The target is GTP cyclohydrolase 1 feedback regulatory protein from Percomorphaceae.

Target sequence: MPYLLISTQIRLESGPTNVGDEFSDPEVMNYLGARKTTMLGNNFSEYHVDDPPRVVLDKLEKWGFRVLAMTGVGQTLVWCLHKELVV

Starting minibinder sequence: SNHHSSASFFLALRRLMYFAAHFLSENPPEDEENVFRVIFAIPRALRDGEPPFEEFEKEAKRLGLSDKDVEILRRLLNNPEFQARMAALQ

Modelled complex:
Amino acid sequence: MPYLLISTQIRLESGPTNVGDEFSDPEVMNYLGARKTTMLGNNFSEYHVDDPPRVVLDKLEKWGFRVLAMTGVGQTLVWCLHKELVV
Amino acid sequence: SNHHSSASFFLALRRLMYFAAHFLSENPPEDEENVFRVIFAIPRALRDGEPPFEEFEKEAKRLGLSDKDVEILRRLLNNPEFQARMAALQ
Repeated sequence: MPYLLISTQIRLESGPTNVGDEFSDPEVMNYLGARKTTMLGNNFSEYHVDDPPRVVLDKLEKWGFRVLAMTGVGQTLVWCLHKELVV
Repeated sequence: SNHHSSASFFLALRRLMYFAAHFLSENPPEDEENVFRVIFAIPRALRDGEPPFEEFEKEAKRLGLSDKDVEILRRLLNNPEFQARMAALQ
């Protein structure tokens, strides 16, 4: 899975930040210090961190991810990142 | 009743976007950045009550996506699971 989505609502200077779902790379989730929650009767699992998006983005860049696209819908911000191959 | 709290919308949006990312990992586009930009226009169109197909066509044309990438997006929009997740945003 070369893509990773992070998202937050309203405030950029504080967390939490959603950083993955049940199909996310567990090594990346562990690197971020992410905690998993299960919602909707165990049909949906999601990872989050207490870090604000800026800190998460810095960590993901160090891991080899780059931001492909970012959008805002209402008070929600979403980033799509792609893992780059280091030459 | 048709109540959409901010938290409910945010959850539905995240679920929609996760599905799109997984679909694209299995159907890799040529221009990943612009394909995601088109996909990111869909939730805004749904929130505004506009048909997502019209928003998809407008953005794809603006961005000059290849016929291959347009076909990938069309397959995504016609995917039953993606349609179900789009319905959850409305």

The structures and the binding outcomes drawn from them are all computed, not measured.

## Step 1: L11R+A21V

Under L11R+A21V, predicted binding is essentially unaffected. Both positions lie in the binder's helix 1. Arginine rests against target M39 and F44 as leucine did, presumably using its aliphatic stem. Valine keeps alanine's contact with target L5 and also reaches Y3, while binder S6 loses its hydrogen bonding to target Q9. The template, meaning the best design so far, remains the starting sequence.

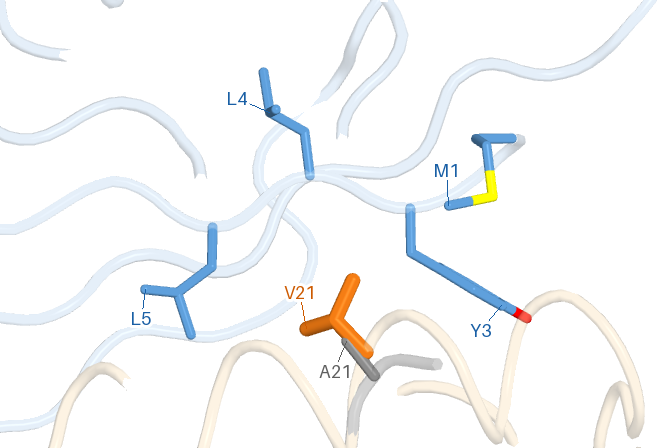
A21V beside target M1, Y3, L4 and L5, with the old side chain in gray, the new one in orange and target residues in blue. Each close-up shows one of several predicted models, with close polar atoms joined by dashes; the text goes by what most predictions agree on, which may be fewer bonds.

## Step 2: F9Y+Y18H

When F9Y+Y18H is evaluated for binding, the prediction is unfavorable. In helix 1, either ring at position 9 meets target V73. Binder Y18 lies against target L5, G20, D21, F44 and E46, hydrogen bonding to E46 and the G20 backbone. The shorter histidine gives up these bonds and no longer reaches F44 or E46, which probably explains the loss. The template is unchanged.

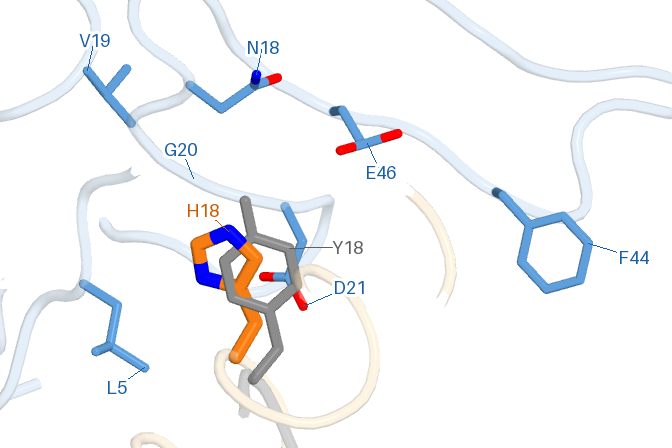
Y18H among target L5, N18, V19, G20, D21, F44 and E46.

## Step 3: S25D+R37N+R47Y

For S25D+R37N+R47Y, the computed verdict is a gain. In helix 1, S25 simply touched target Y3, whereas aspartate hydrogen bonds to its backbone and contacts target P2. In helix 2, tyrosine extends position 47's contact from target V73 to G74, a patch suited to a flat ring. Position 37 only grazes target A69 before and after. The new bond and the ring may both help, but their shares cannot be separated. All three substitutions enter the template.

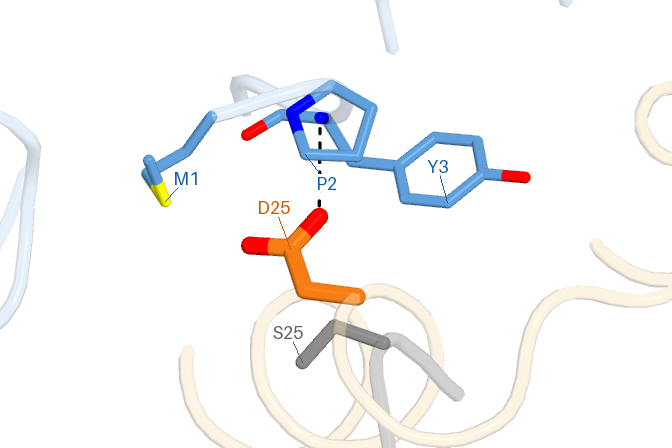
S25D beside target M1, P2 and Y3.

## Step 4: F9W+E33Q

Were the binder to take on F9W+E33Q, the expected result would be no real change in binding. Tryptophan takes over phenylalanine's contact with target V73. In helix 2, Q33 trades glutamate's salt bridge to target R66 and its packing against L68 for a hydrogen bond to the L68 backbone, perhaps an even exchange. Neither substitution is kept.

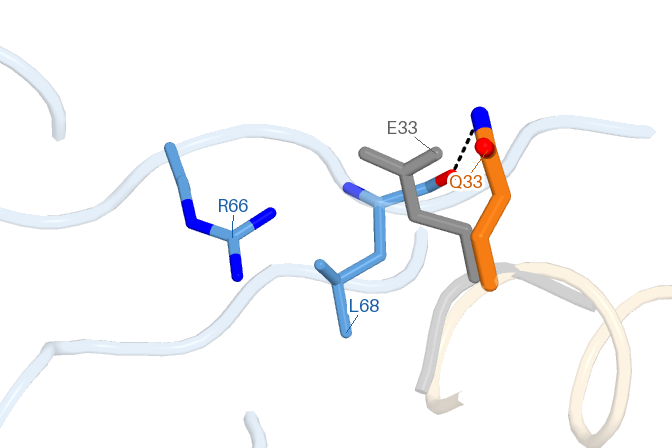
E33Q with target R66 and L68.

## Step 5: L24Y+D25W

Under L24Y+D25W, modelled binding is worse. In helix 1, Y24 makes only glancing contact with target Y3, which leucine lay against. W25 meets target M1 and P2 but lacks aspartate's hydrogen bond to the Y3 backbone, and binder Y18 loses its bond to target E46. These bulky rings appear to cost more than they add, and the template stands.

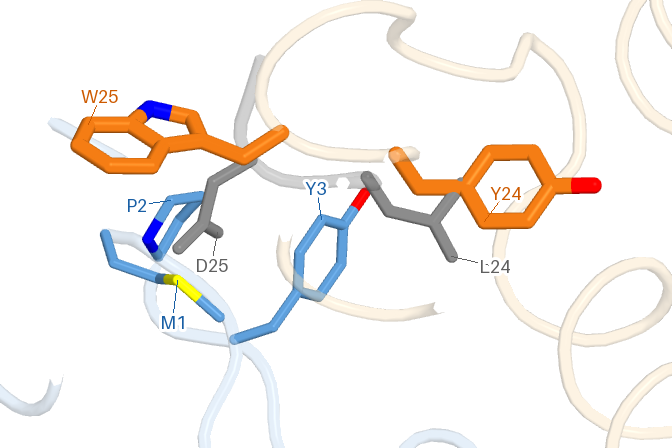
L24Y+D25W near target M1, P2 and Y3.

## Step 6: R15H+Y18M

Evaluation of R15H+Y18M gives a strongly unfavorable prediction. In helix 1, H15 loses arginine's contact with target F44 and only brushes D21. Methionine, lacking tyrosine's ring and hydroxyl, abandons the network around position 18 and touches target M1 instead. The binder shifts, and its R14 loses the salt bridge to target E46, suggesting that this stretch holds the helix in place. The pair is discarded.

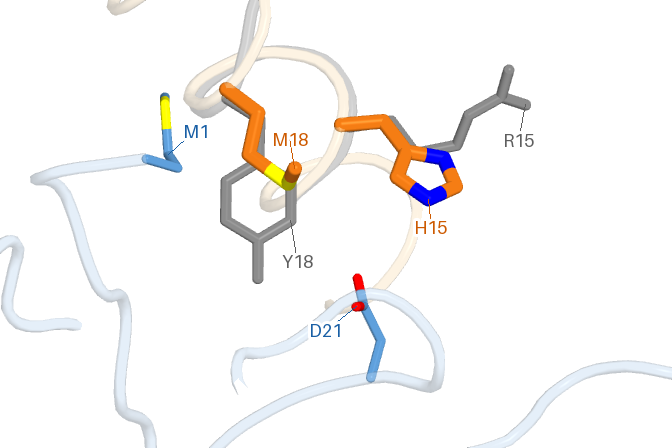
R15H+Y18M with target M1 and D21, the old binder laid onto the new pose.

## Step 7: R14E+E33G

The computed verdict on R14E+E33G is a large loss. In helix 1, E14 hydrogen bonds to target S7 and N18, but puts a negative charge beside target E46, formerly arginine's salt bridge partner. Binder Y18 loses its bond to E46 too. G33 forfeits the salt bridge to target R66, although step 4 tolerates that loss, so the charge reversal is the likelier cause. The template is retained.

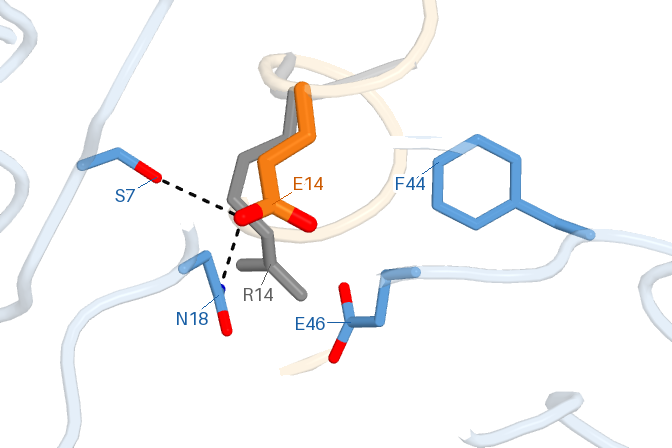
R14E among target S7, N18, F44 and E46.

## Step 8: E32P+Y47H

With E32P+Y47H, the binder would be expected to bind about as well as before. In helix 2, proline cannot make glutamate's hydrogen bond to target Y3, but nestles against Y3 and L68, so nonpolar contact may compensate. Histidine keeps target V73 while losing G74. Neither substitution is carried forward.

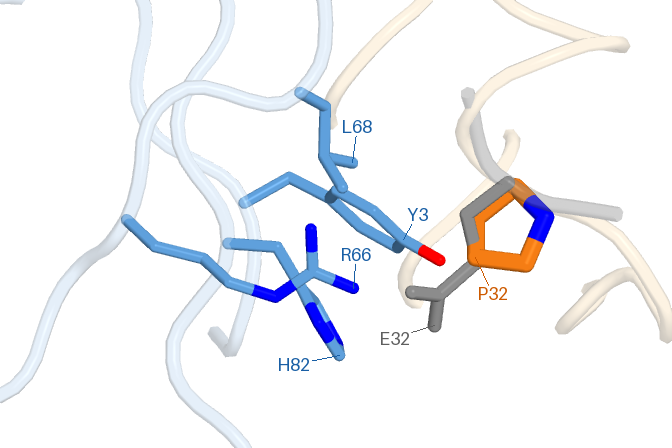
E32P with target Y3, R66, L68 and H82.

## Step 9: R14K+N37Y

Under R14K+N37Y, predicted binding is far worse. Lysine preserves the salt bridge to target E46 but loses target N18, and binder Y18 no longer hydrogen bonds to E46. Y37 finds no lasting partner where asparagine grazed target A69. Position 14 may need arginine's broad guanidinium group as well as its charge, although a cost from Y37 cannot be excluded. The template stays.

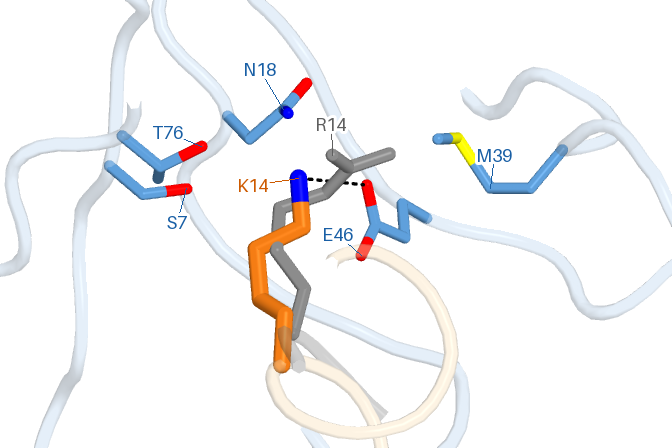
R14K among target S7, N18, M39, E46 and T76.

## Step 10: L11E+E32W

When L11E+E32W is evaluated, the predicted effect is strongly unfavorable. E11 keeps target F44 but loses M39, while W32 lies against target Y3 and L68 without glutamate's hydrogen bond to Y3. These modest changes do not readily explain so large a loss, though a carboxylate on a nonpolar patch could contribute. Both substitutions are dropped.

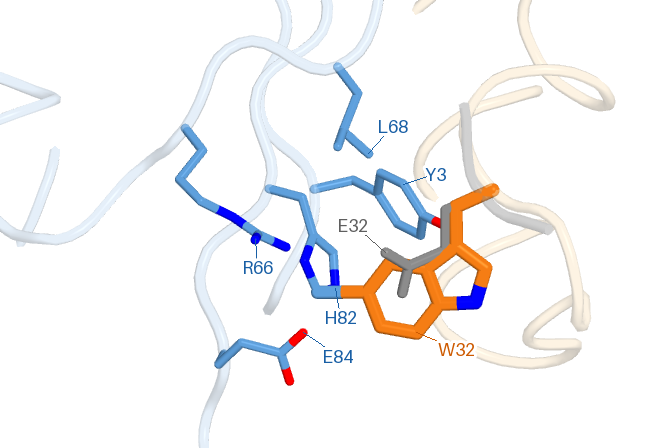
E32W with target Y3, R66, L68, H82 and E84.

## Step 11: E33S+Y47I

For E33S+Y47I, the modelled verdict is a loss. Serine exchanges the salt bridge to target R66 for a hydrogen bond to the L68 backbone, much as glutamine does in step 4. Isoleucine reaches target V73 but not G74, and binder F40 loses target M70. Slacker packing along helix 2 may be responsible. The template is unchanged.

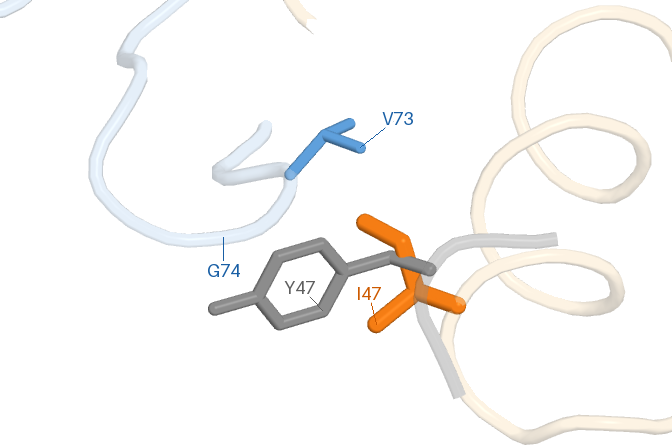
Y47I beside target V73 and G74.

## Step 12: R14K+A21W

Were the binder to adopt R14K+A21W, the predicted result would be a large loss of binding. In the template, R14 engages target N18 and E46, and A21 sits against target L5. The variant cannot be placed reliably on the target, so its contacts are unknown. Lysine again accompanies a poor result, but tryptophan may also be too large for alanine's space. Neither is kept.

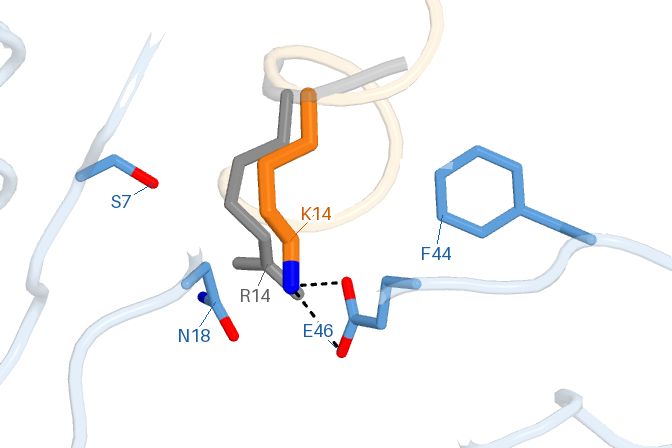
R14K with target S7, N18, F44 and E46.

## Step 13: D25K+F36L+Y47F

Under D25K+F36L+Y47F, computed binding is far worse. Lysine loses the hydrogen bond to the target Y3 backbone and only skims that end of the chain. In helix 2, L36 keeps target L68 and C80 but exchanges Y3 for A69. F47 preserves tyrosine's contacts with target V73 and G74, so the cause more plausibly lies at position 25 or 36. The template stands.

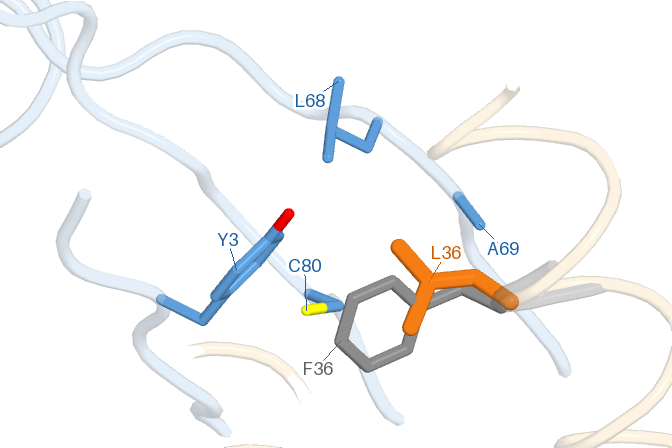
F36L among target Y3, L68, A69 and C80.

## Step 14: A21V+D67K

Evaluation of A21V+D67K gives a favorable prediction. Valine adds target Y3 to alanine's contact with L5, and binder F40 gains target C80. Position 67, in helix 4, makes no consistent contact as either residue. A snugger nonpolar fit at position 21 is plausible, but A21V brings no gain alongside L11R in step 1, so the background or the charge change at 67 may matter. Both substitutions join the template.

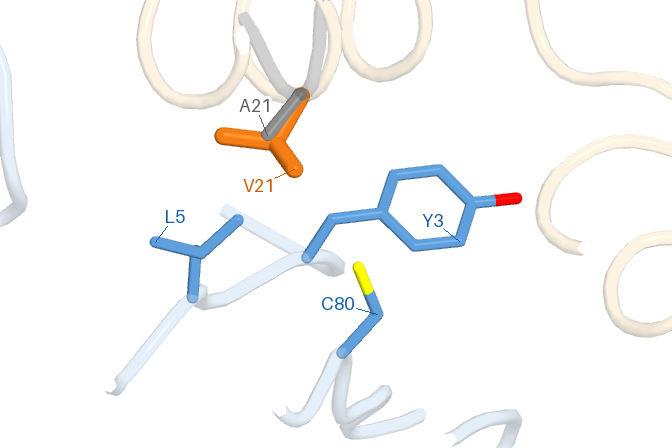
A21V beside target Y3, L5 and C80.

## Step 15: F10A+F36M

The computed verdict on F10A+F36M is a gain. In helix 1, alanine gives up phenylalanine's packing against target V73 and T76, but binder F9, L13 and R14 gain contacts with target V73, T76 and S7, respectively. M36 keeps target C80 and trades Y3 and L68 for A69. Removing bulky rings may let the helices settle against the target's strands, outweighing a lost salt bridge between binder E32 and target R66. Neither substitution is tested alone, and both enter the template.

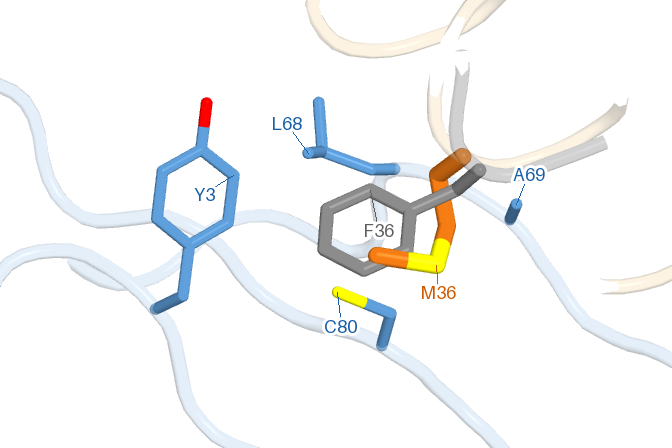
F36M among target Y3, L68, A69 and C80.

## Step 16: F9V+P29M

Taking on F9V+P29M would be expected to weaken binding greatly. The short valine scarcely reaches target V73, which phenylalanine covered. In the loop after helix 1, M29 turns proline's faint contact with target Y3 into a full one, while binder E32 loses target Y3, L68 and H82, possibly because it is crowded out. Either substitution could be at fault, and neither is kept.

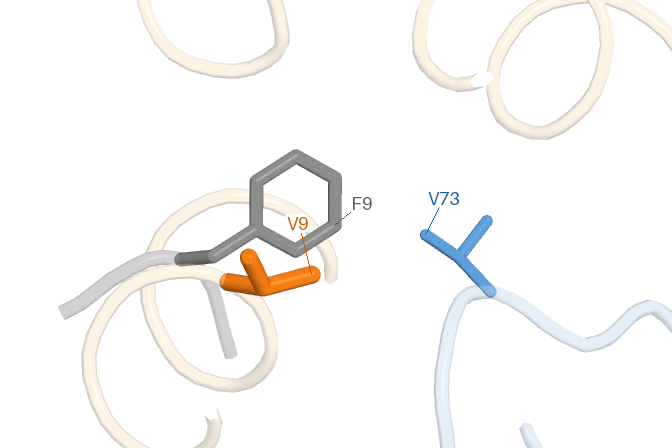
F9V beside target V73.

## Step 17: M17A+E33W

Under M17A+E33W, modelled binding is far worse. Trimming M17 in helix 1 nearly removes its contact with target L5, and W33 loses target L68 without finding another partner. Binder L11 also parts from target M39, and binder Y18 from target E46. Methionine may therefore brace the neighboring interface, though the pairing leaves this uncertain. The template is retained.

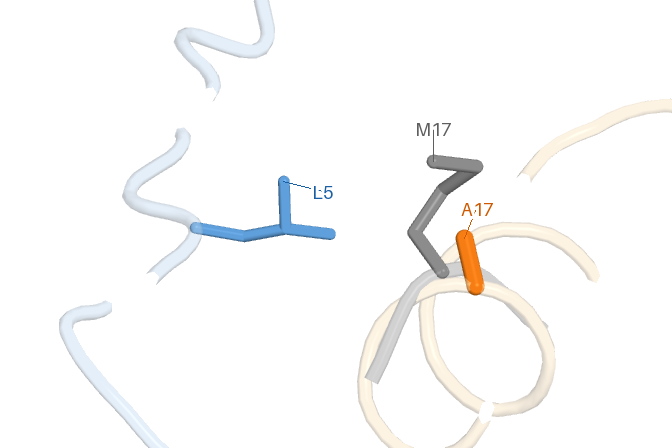
M17A beside target L5.

## Step 18: V21M+E32D+E33M

When V21M+E32D+E33M is evaluated, the prediction is unfavorable. M21 keeps target Y3 but leaves L5 for C80. The shorter D32 hydrogen bonds to target Y3 and no longer reaches H82, while M33 contacts target L68 as glutamate did. The lost contacts may outweigh the new ones, and the template stays.

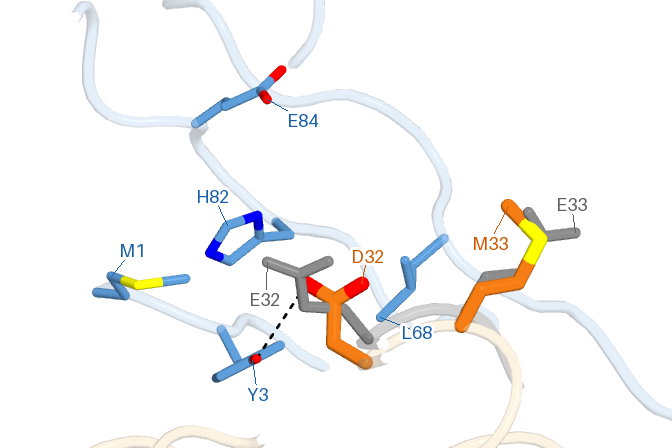
E32D+E33M with target M1, Y3, L68, H82 and E84.

## Step 19: L11M+Y47K

For L11M+Y47K, the computed verdict is neutral. Methionine matches leucine's contacts with target M39 and F44, and lysine matches tyrosine's with target V73 and G74. Long, flexible side chains apparently supply enough nonpolar surface at both sites. Neither substitution is adopted.

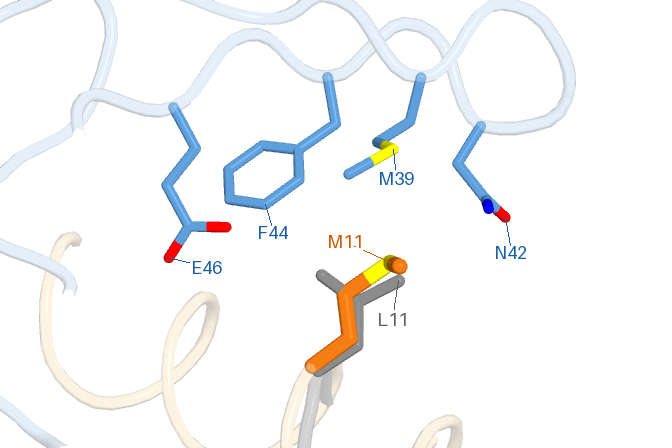
L11M among target M39, N42, F44 and E46.

## The final design

The best design is the template from step 15, which carries F10A+A21V+S25D+F36M+R37N+R47Y+D67K. It is predicted to bind far better than the starting design, and its interface is modelled with confidence.

Final sequence: SNHHSSASFALALRRLMYFAVHFLDENPPEDEENVMNVIFAIPRALYDGEPPFEEFEKEAKRLGLSKKDVEILRRLLNNPEFQARMAALQ

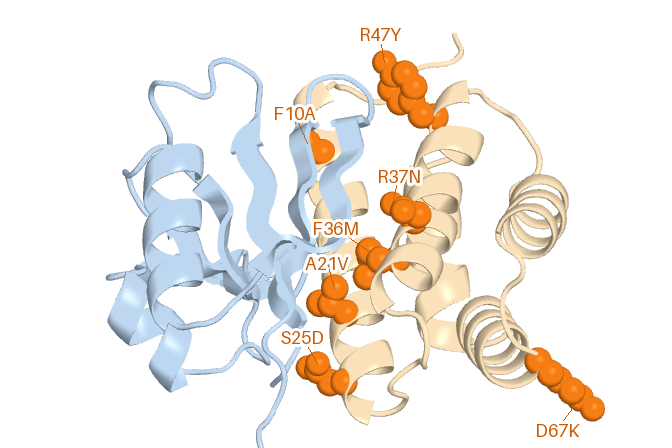
The whole final complex, with the target in pale blue, the binder in pale orange and side chains that differ from the start as orange spheres.

## What the target wants from a binder

The predictions favor two helices laid across the target's strands, with a polar anchor at target E46. Binder R14 forms a salt bridge to that residue, and binder Y18 hydrogen bonds to both it and the target G20 backbone. Every variant that replaces either fares worse, even with lysine or histidine. Because substitutions always come in groups here, these and the other preferences by position are inferences.

Around the anchor, the predictions favor nonpolar side chains of moderate size: leucine or methionine at 11 against target M39 and F44, methionine at 17 and valine at 21 against target L5, and alanine at 10 together with methionine at 36. Aspartate at 25 accepts a hydrogen bond from the target Y3 backbone. Binder F9 and L13 cover target V73, and binder F40 spans target A69 to T71 and V78, although L13 and F40 are never varied. Position 47 is more permissive, with histidine and lysine both appearing in variants that match tyrosine.

The predictions argue against negative charge at 11 or 14, short side chains at 9 or 17, and tryptophan at 21, 25, 32 or 33. They favor preserving the polar network and fitting each side chain to its space over simply adding bulk.